# A nanobody against a bacterial heavy-metal-associated domain

The site on this bacterial heavy-metal-associated domain-containing protein poses a mixed chemical problem. Its strands carry leucine and phenylalanine side chains among small polar ones, while glycines nearby leave little but backbone to hold. A binder must cover the nonpolar patches without stranding the polar groups between them.

Target sequence: MMIQEKFLVGGMTCSACSAHVQKAVEEQAGVQSVSVNLLTNSMKVEFDQNAVSEKEIIAAVEQEGYSSFRQS

Starting nanobody: EVQLVESGGGLVQPGGSLRLSCTASGMDDGESAMGWYRQAPGNQRELAATIQIGRPPDYADSVKGRFTISRDKNTVYLQMNSLKPEDTAVYYCHLFLFKVRDPNNNYWGQGTQVTVSS

Every structure and binding effect described here comes from computation, not experiment. Numbering runs sequentially along each chain rather than following an antibody scheme.

Initially, the binder's Y37, H94, N106 and W108 surround target F69. Its CDR3 loop runs across target L8 to G11, while CDR2 reaches target K6, L39, T40 and Q71. Each mutant is made from, and compared with, the working design, meaning the best so far.

## The glycine-rich edge and its neighbors

The first mutant is E31Y+F98N. Binder E31, in CDR1, only grazes target N41, whereas F98, in CDR3, rests against target L8 and N41 and shares a backbone hydrogen bond with G11. This mutant ranks far worse, and the model cannot place it reliably. Losing nonpolar cover at 98 may matter, but the replacements cannot be separated.

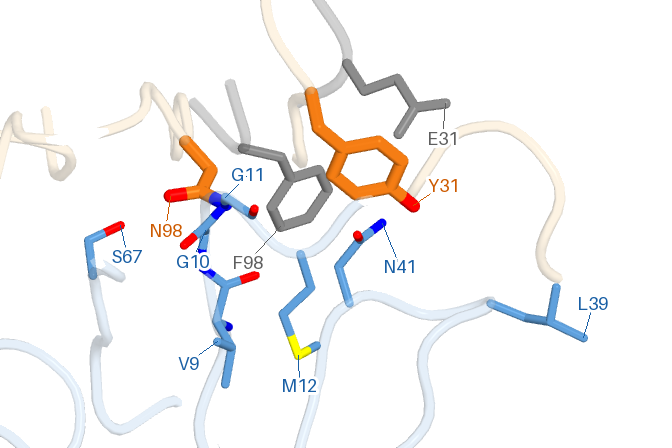
E31Y+F98N is overlaid on the earlier pose near target G11 and N41, with old side chains gray, new ones orange and target residues blue. Throughout, dashed lines are the polar contacts of just the one model drawn; the text follows the consensus of the predictions, so the two can differ.

V100P changes a CDR3 valine that just brushes target S67. The mutant is predicted to bind more tightly and becomes the working design. P100 lies against target G11, and binder K99 gains a backbone hydrogen bond to S67, although F98 loses its bond to G11. Proline restricts backbone rotation and may hold the loop in a shape that suits this edge.

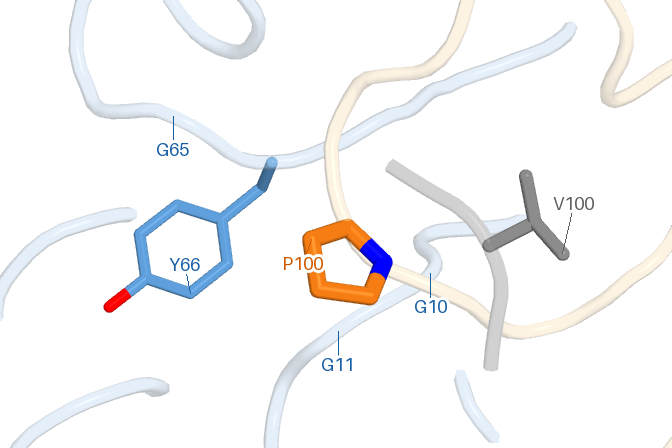
V100P is shown near target G10, G11 and Y66, with the old binder overlaid on the new pose.

H94F replaces a histidine at the base of CDR3 that touches target F69. The modelled interface deteriorates. F94 reaches both L8 and F69, and binder D58 gains a hydrogen bond to target Q71, so the contacts do not explain the loss.

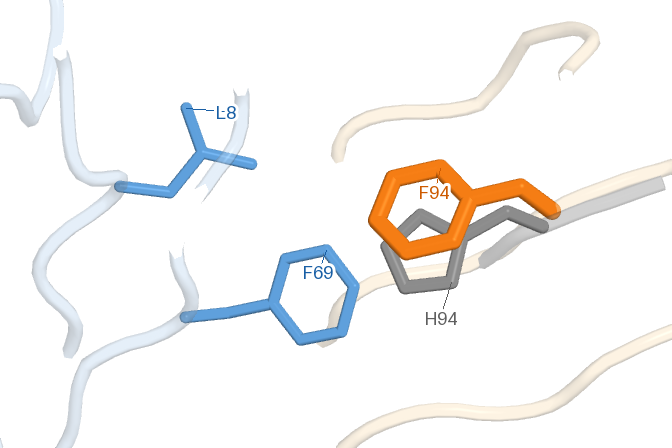
H94F is shown beside target L8 and F69.

F98D+P100S alters the binder ring covering target L8, G10 and N41, along with the proline against G11. By the model, this mutant is much less likely to bind, and no dependable pose emerges. Burying a charge could be costly, as could loosening the loop.

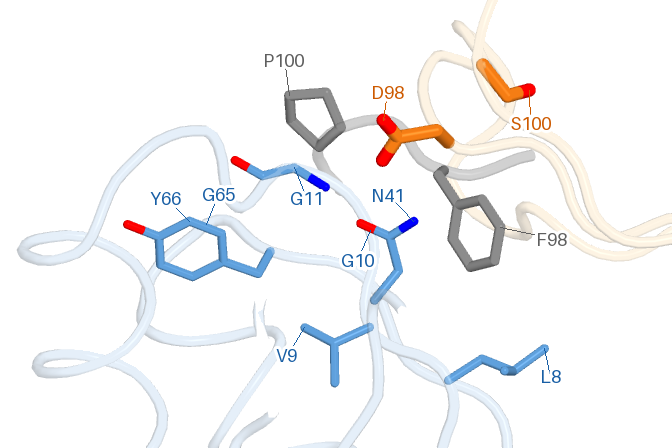
F98D+P100S is overlaid on the earlier pose near target L8, G10, G11 and N41.

L97F+F98P changes the same phenylalanine and its CDR3 neighbor, which has only slight contact with target S67. The pair is computed to be highly unfavorable, leaving the binding geometry uncertain. Proline at 98 may distort the backbone and cover less surface, though the added bulk at 97 could also be responsible.

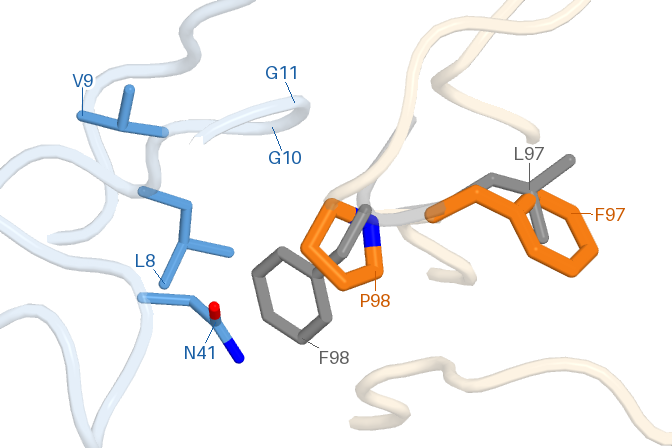
L97F+F98P is overlaid on the earlier pose near target L8, G10 and N41.

## Around the target's phenylalanine

N106Q lengthens a CDR3 amide that sits against target F69. Predicted binding is essentially unchanged, and the replacement is not kept. Q106 still touches F69, suggesting that either amide fits, while the loop trades some contacts around target G10 and G11.

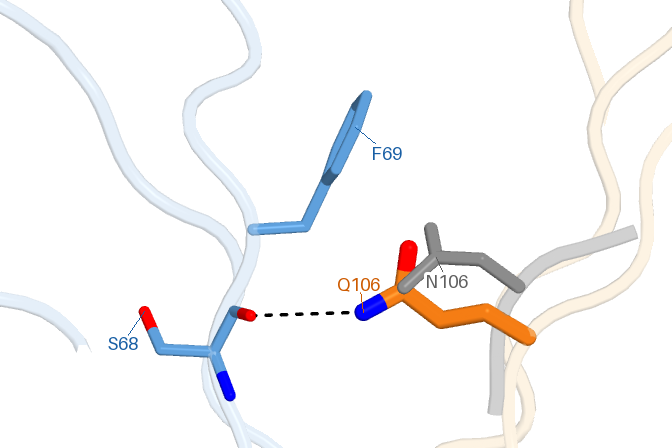
N106Q is shown beside target S68 and F69.

F96L replaces the CDR3 ring that spans target L8, S67, S68 and F69. The mutant is predicted to bind much more weakly. L96 retains the other contacts but misses F69, and the hydrogen bonds from binder T50 and Q52 to target Q71 and T40 disappear. A smaller side chain probably lets the binder settle differently.

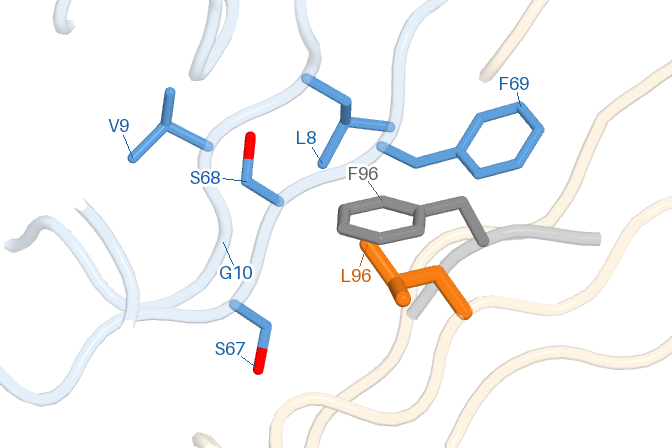
F96L is shown among target L8, S67, S68 and F69.

F96Y adds a hydroxyl to that same ring between target L8 and F69. This mutant ranks worse. Y96 keeps both nonpolar contacts and forms hydrogen bonds to target S67 and the backbone of S68. These bonds may not repay the cost of stripping water from the hydroxyl and making room for it.

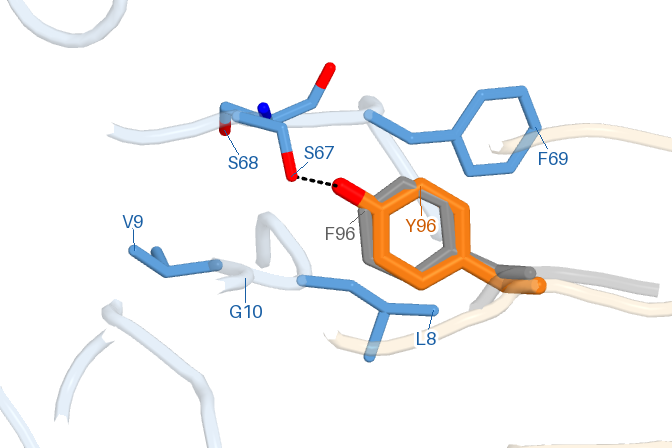
F96Y is shown among target L8, S67, S68 and F69.

## CDR3 from the strands to the glycines

In F98R+K99H, the original phenylalanine covers target L8, G10 and N41, and the lysine's backbone bonds to G11 and S67. The pair is computed to be strongly unfavorable, and no trustworthy complex is obtained. Arginine may suit the partly nonpolar patch poorly, but the histidine could equally be responsible.

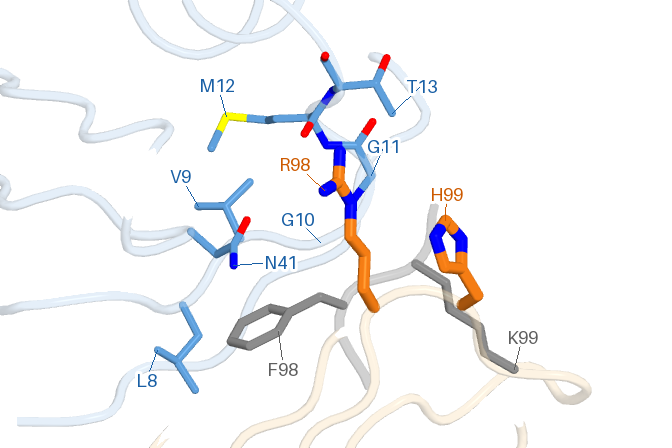
F98R+K99H is overlaid on the earlier pose near target L8, G11 and N41.

P100G removes the binder's proline ring from its place against target G11. The modelled interface deteriorates sharply. G100 hardly reaches G10 and G11, while binder K99 loses its bond to S67 and R101 leaves target E62. Proline thus ranks above valine and far above glycine, consistent with a need for both contact surface and backbone restraint.

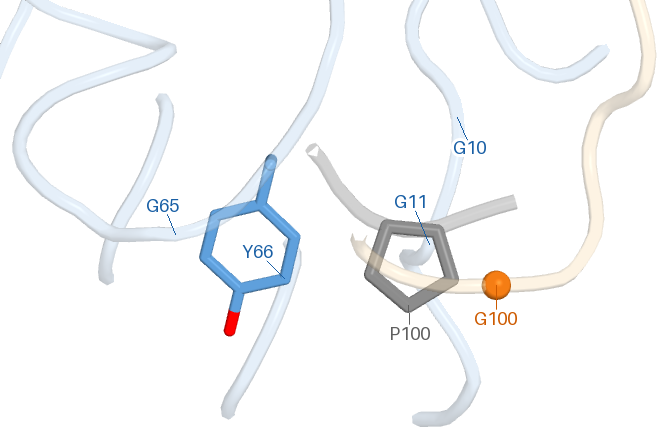
P100G is shown near target G10, G11 and Y66.

F96M puts a flexible chain in place of the ring spanning target L8, S67, S68 and F69. The mutant is far less likely to bind, by the model. Like leucine, methionine misses F69, and binder F98 also loses target L8 and N41. Hydrophobicity alone seems insufficient at 96, where both aromatic residues tried reach F69 and rank higher.

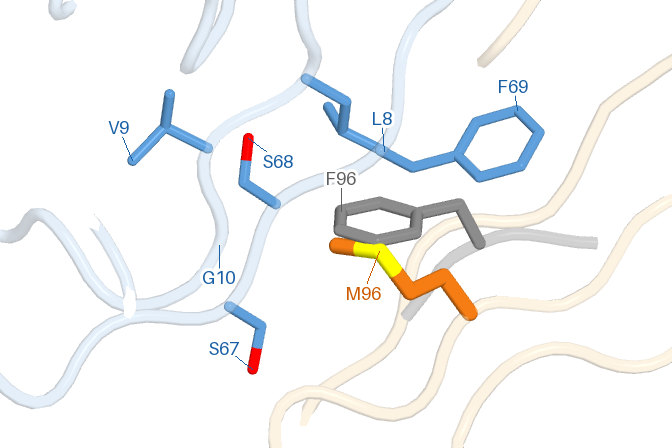
F96M is shown among target L8, S67, S68 and F69.

F98L trims the binder side chain lying over target L8, G10 and N41. The modelled interface improves, and this becomes the working design, with P100 retained. L98 gives up L8, keeps G10 and N41, and restores the backbone hydrogen bond to G11. A compact nonpolar group may let the backbone settle more comfortably. The ring is evidently dispensable, although the same replacement at 96 ranks far worse.

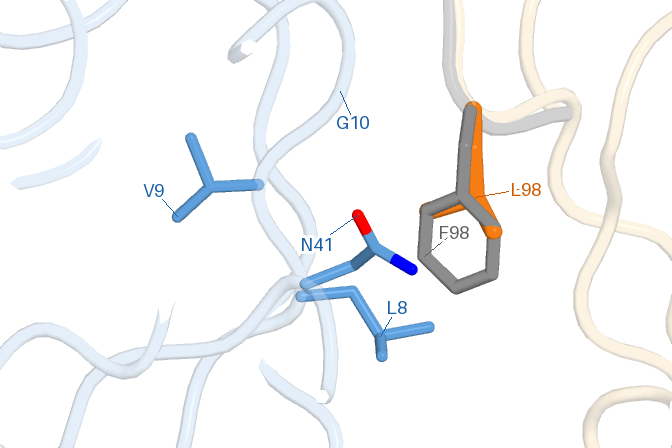
F98L is shown beside target L8, G10 and N41.

K99H now comes alone, replacing a lysine whose backbone bonds to target S67. It ranks much worse. H99 leans on target G11 and loses the S67 bond, while binder P100 leaves G11 and R101 leaves E62 and its bond to G65. The ring appears to displace the loop, so the earlier F98R+K99H result cannot be pinned on arginine.

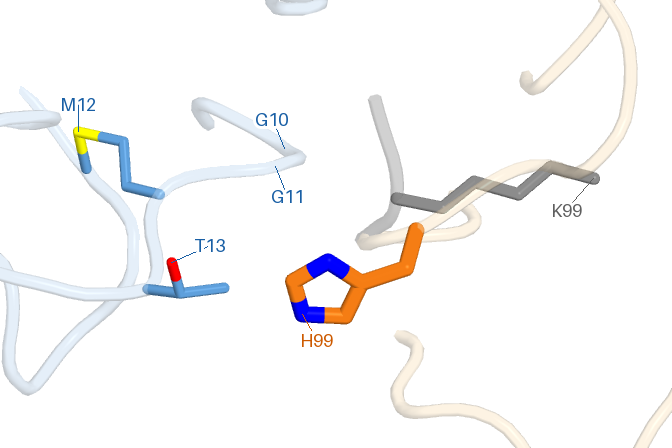
K99H is shown near target G10, G11 and M12.

## The rim of the interface

N105P changes a CDR3 asparagine that now only skims target S67. The mutant ranks about the same and is not carried forward. P105 sits against S67, but binder K99 loses its bond to that serine and L98 leaves target G10, so gains and losses may cancel.

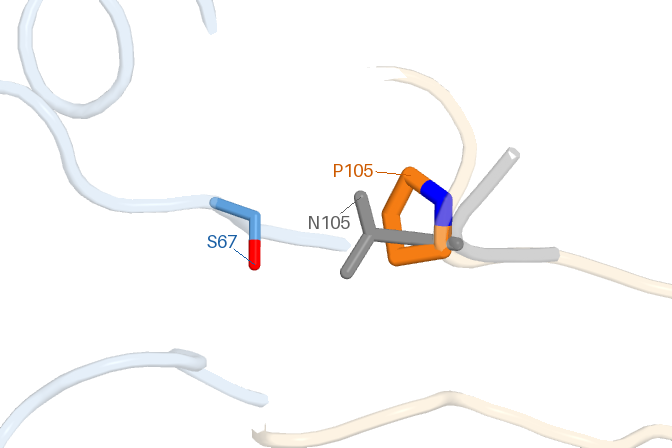
N105P is shown beside target S67.

R101N shortens and neutralizes a CDR3 residue that touches target E62 and G65 and bonds to the G65 backbone. Predicted binding hardly changes, so arginine stays. N101 preserves the E62 contact and the backbone bond, suggesting that positive charge contributes little here despite the nearby glutamate.

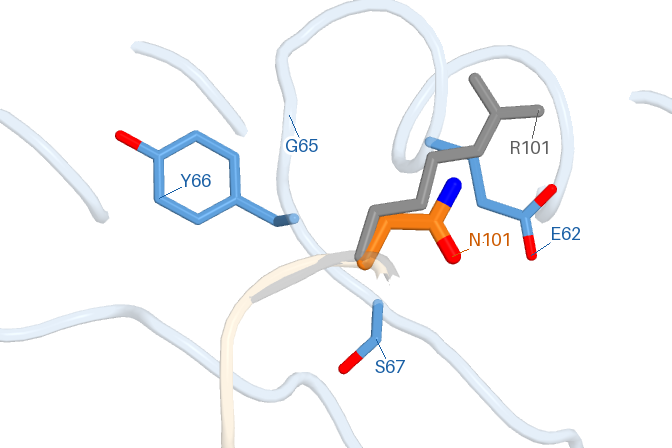
R101N is shown near target E62, G65 and Y66.

R55V+K99R combines replacements in CDR2 and CDR3. Binder R55 touches target L39 and bonds to its backbone, while K99 bonds through its own backbone to S67. The pair is predicted to bind more tightly and is kept. V55 rests against target T40 instead, and R99 preserves the S67 bond, although L98 loses its bond to G11. Valine may fit neatly against threonine, and arginine retains lysine's charge and flexibility, but neither can take the credit alone.

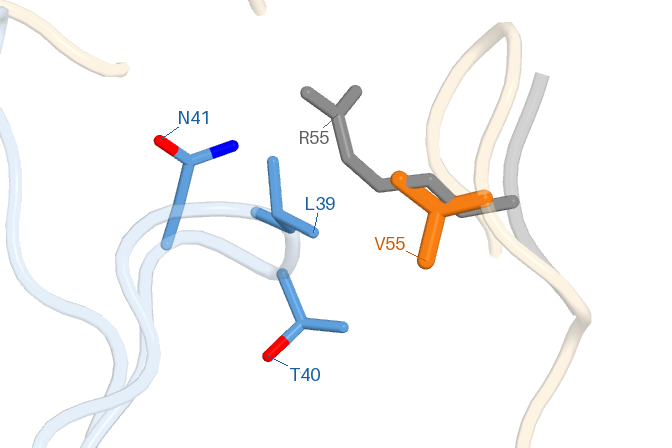
R55V is shown near target L39, T40 and N41.

## What this target wants

The best design overall carries R55V+F98L+K99R+P100 in place of the starting R55, F98, K99 and V100, and it ranks far better than the start, with a confidently modelled interface.

Final nanobody: EVQLVESGGGLVQPGGSLRLSCTASGMDDGESAMGWYRQAPGNQRELAATIQIGVPPDYADSVKGRFTISRDKNTVYLQMNSLKPEDTAVYYCHLFLLRPRDPNNNYWGQGTQVTVSS

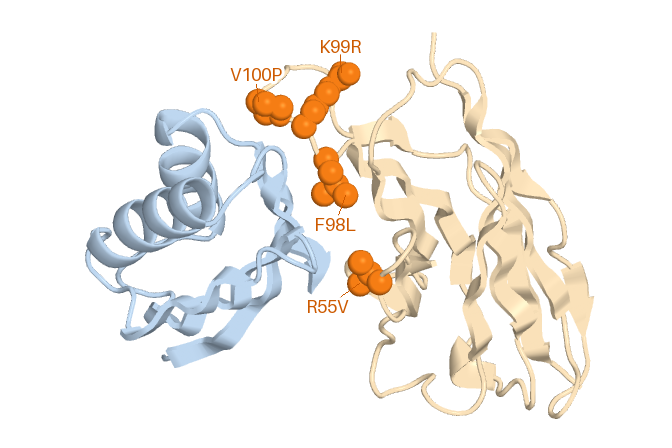
The final complex shows the target in pale blue, the binder in pale orange and the changed side chains as orange spheres.

The predictions favor phenylalanine at binder position 96, bridging target L8 and F69, with histidine at 94. At the glycine-rich edge, they favor leucine at 98, a long basic side chain at 99 and proline at 100. Valine at 55 is supported only together with arginine at 99, while positions 101, 105 and 106 tolerate the replacements tried.

Binder Y37 and W108 help enclose target F69. Binder D58 forms a salt bridge with target K6, T50 bonds to Q71, and Q52 bonds to T40 and N41, though none of these binder positions is varied.

The predictions argue against leucine, methionine or tyrosine at 96, phenylalanine at 94, histidine at 99 and glycine at 100. Polar residues, charged residues and proline at 98 are suspect, but appear only in paired replacements. Overall, the model seems to reward a well-shaped CDR3 with fitting nonpolar side chains more than it rewards extra hydrogen bonds.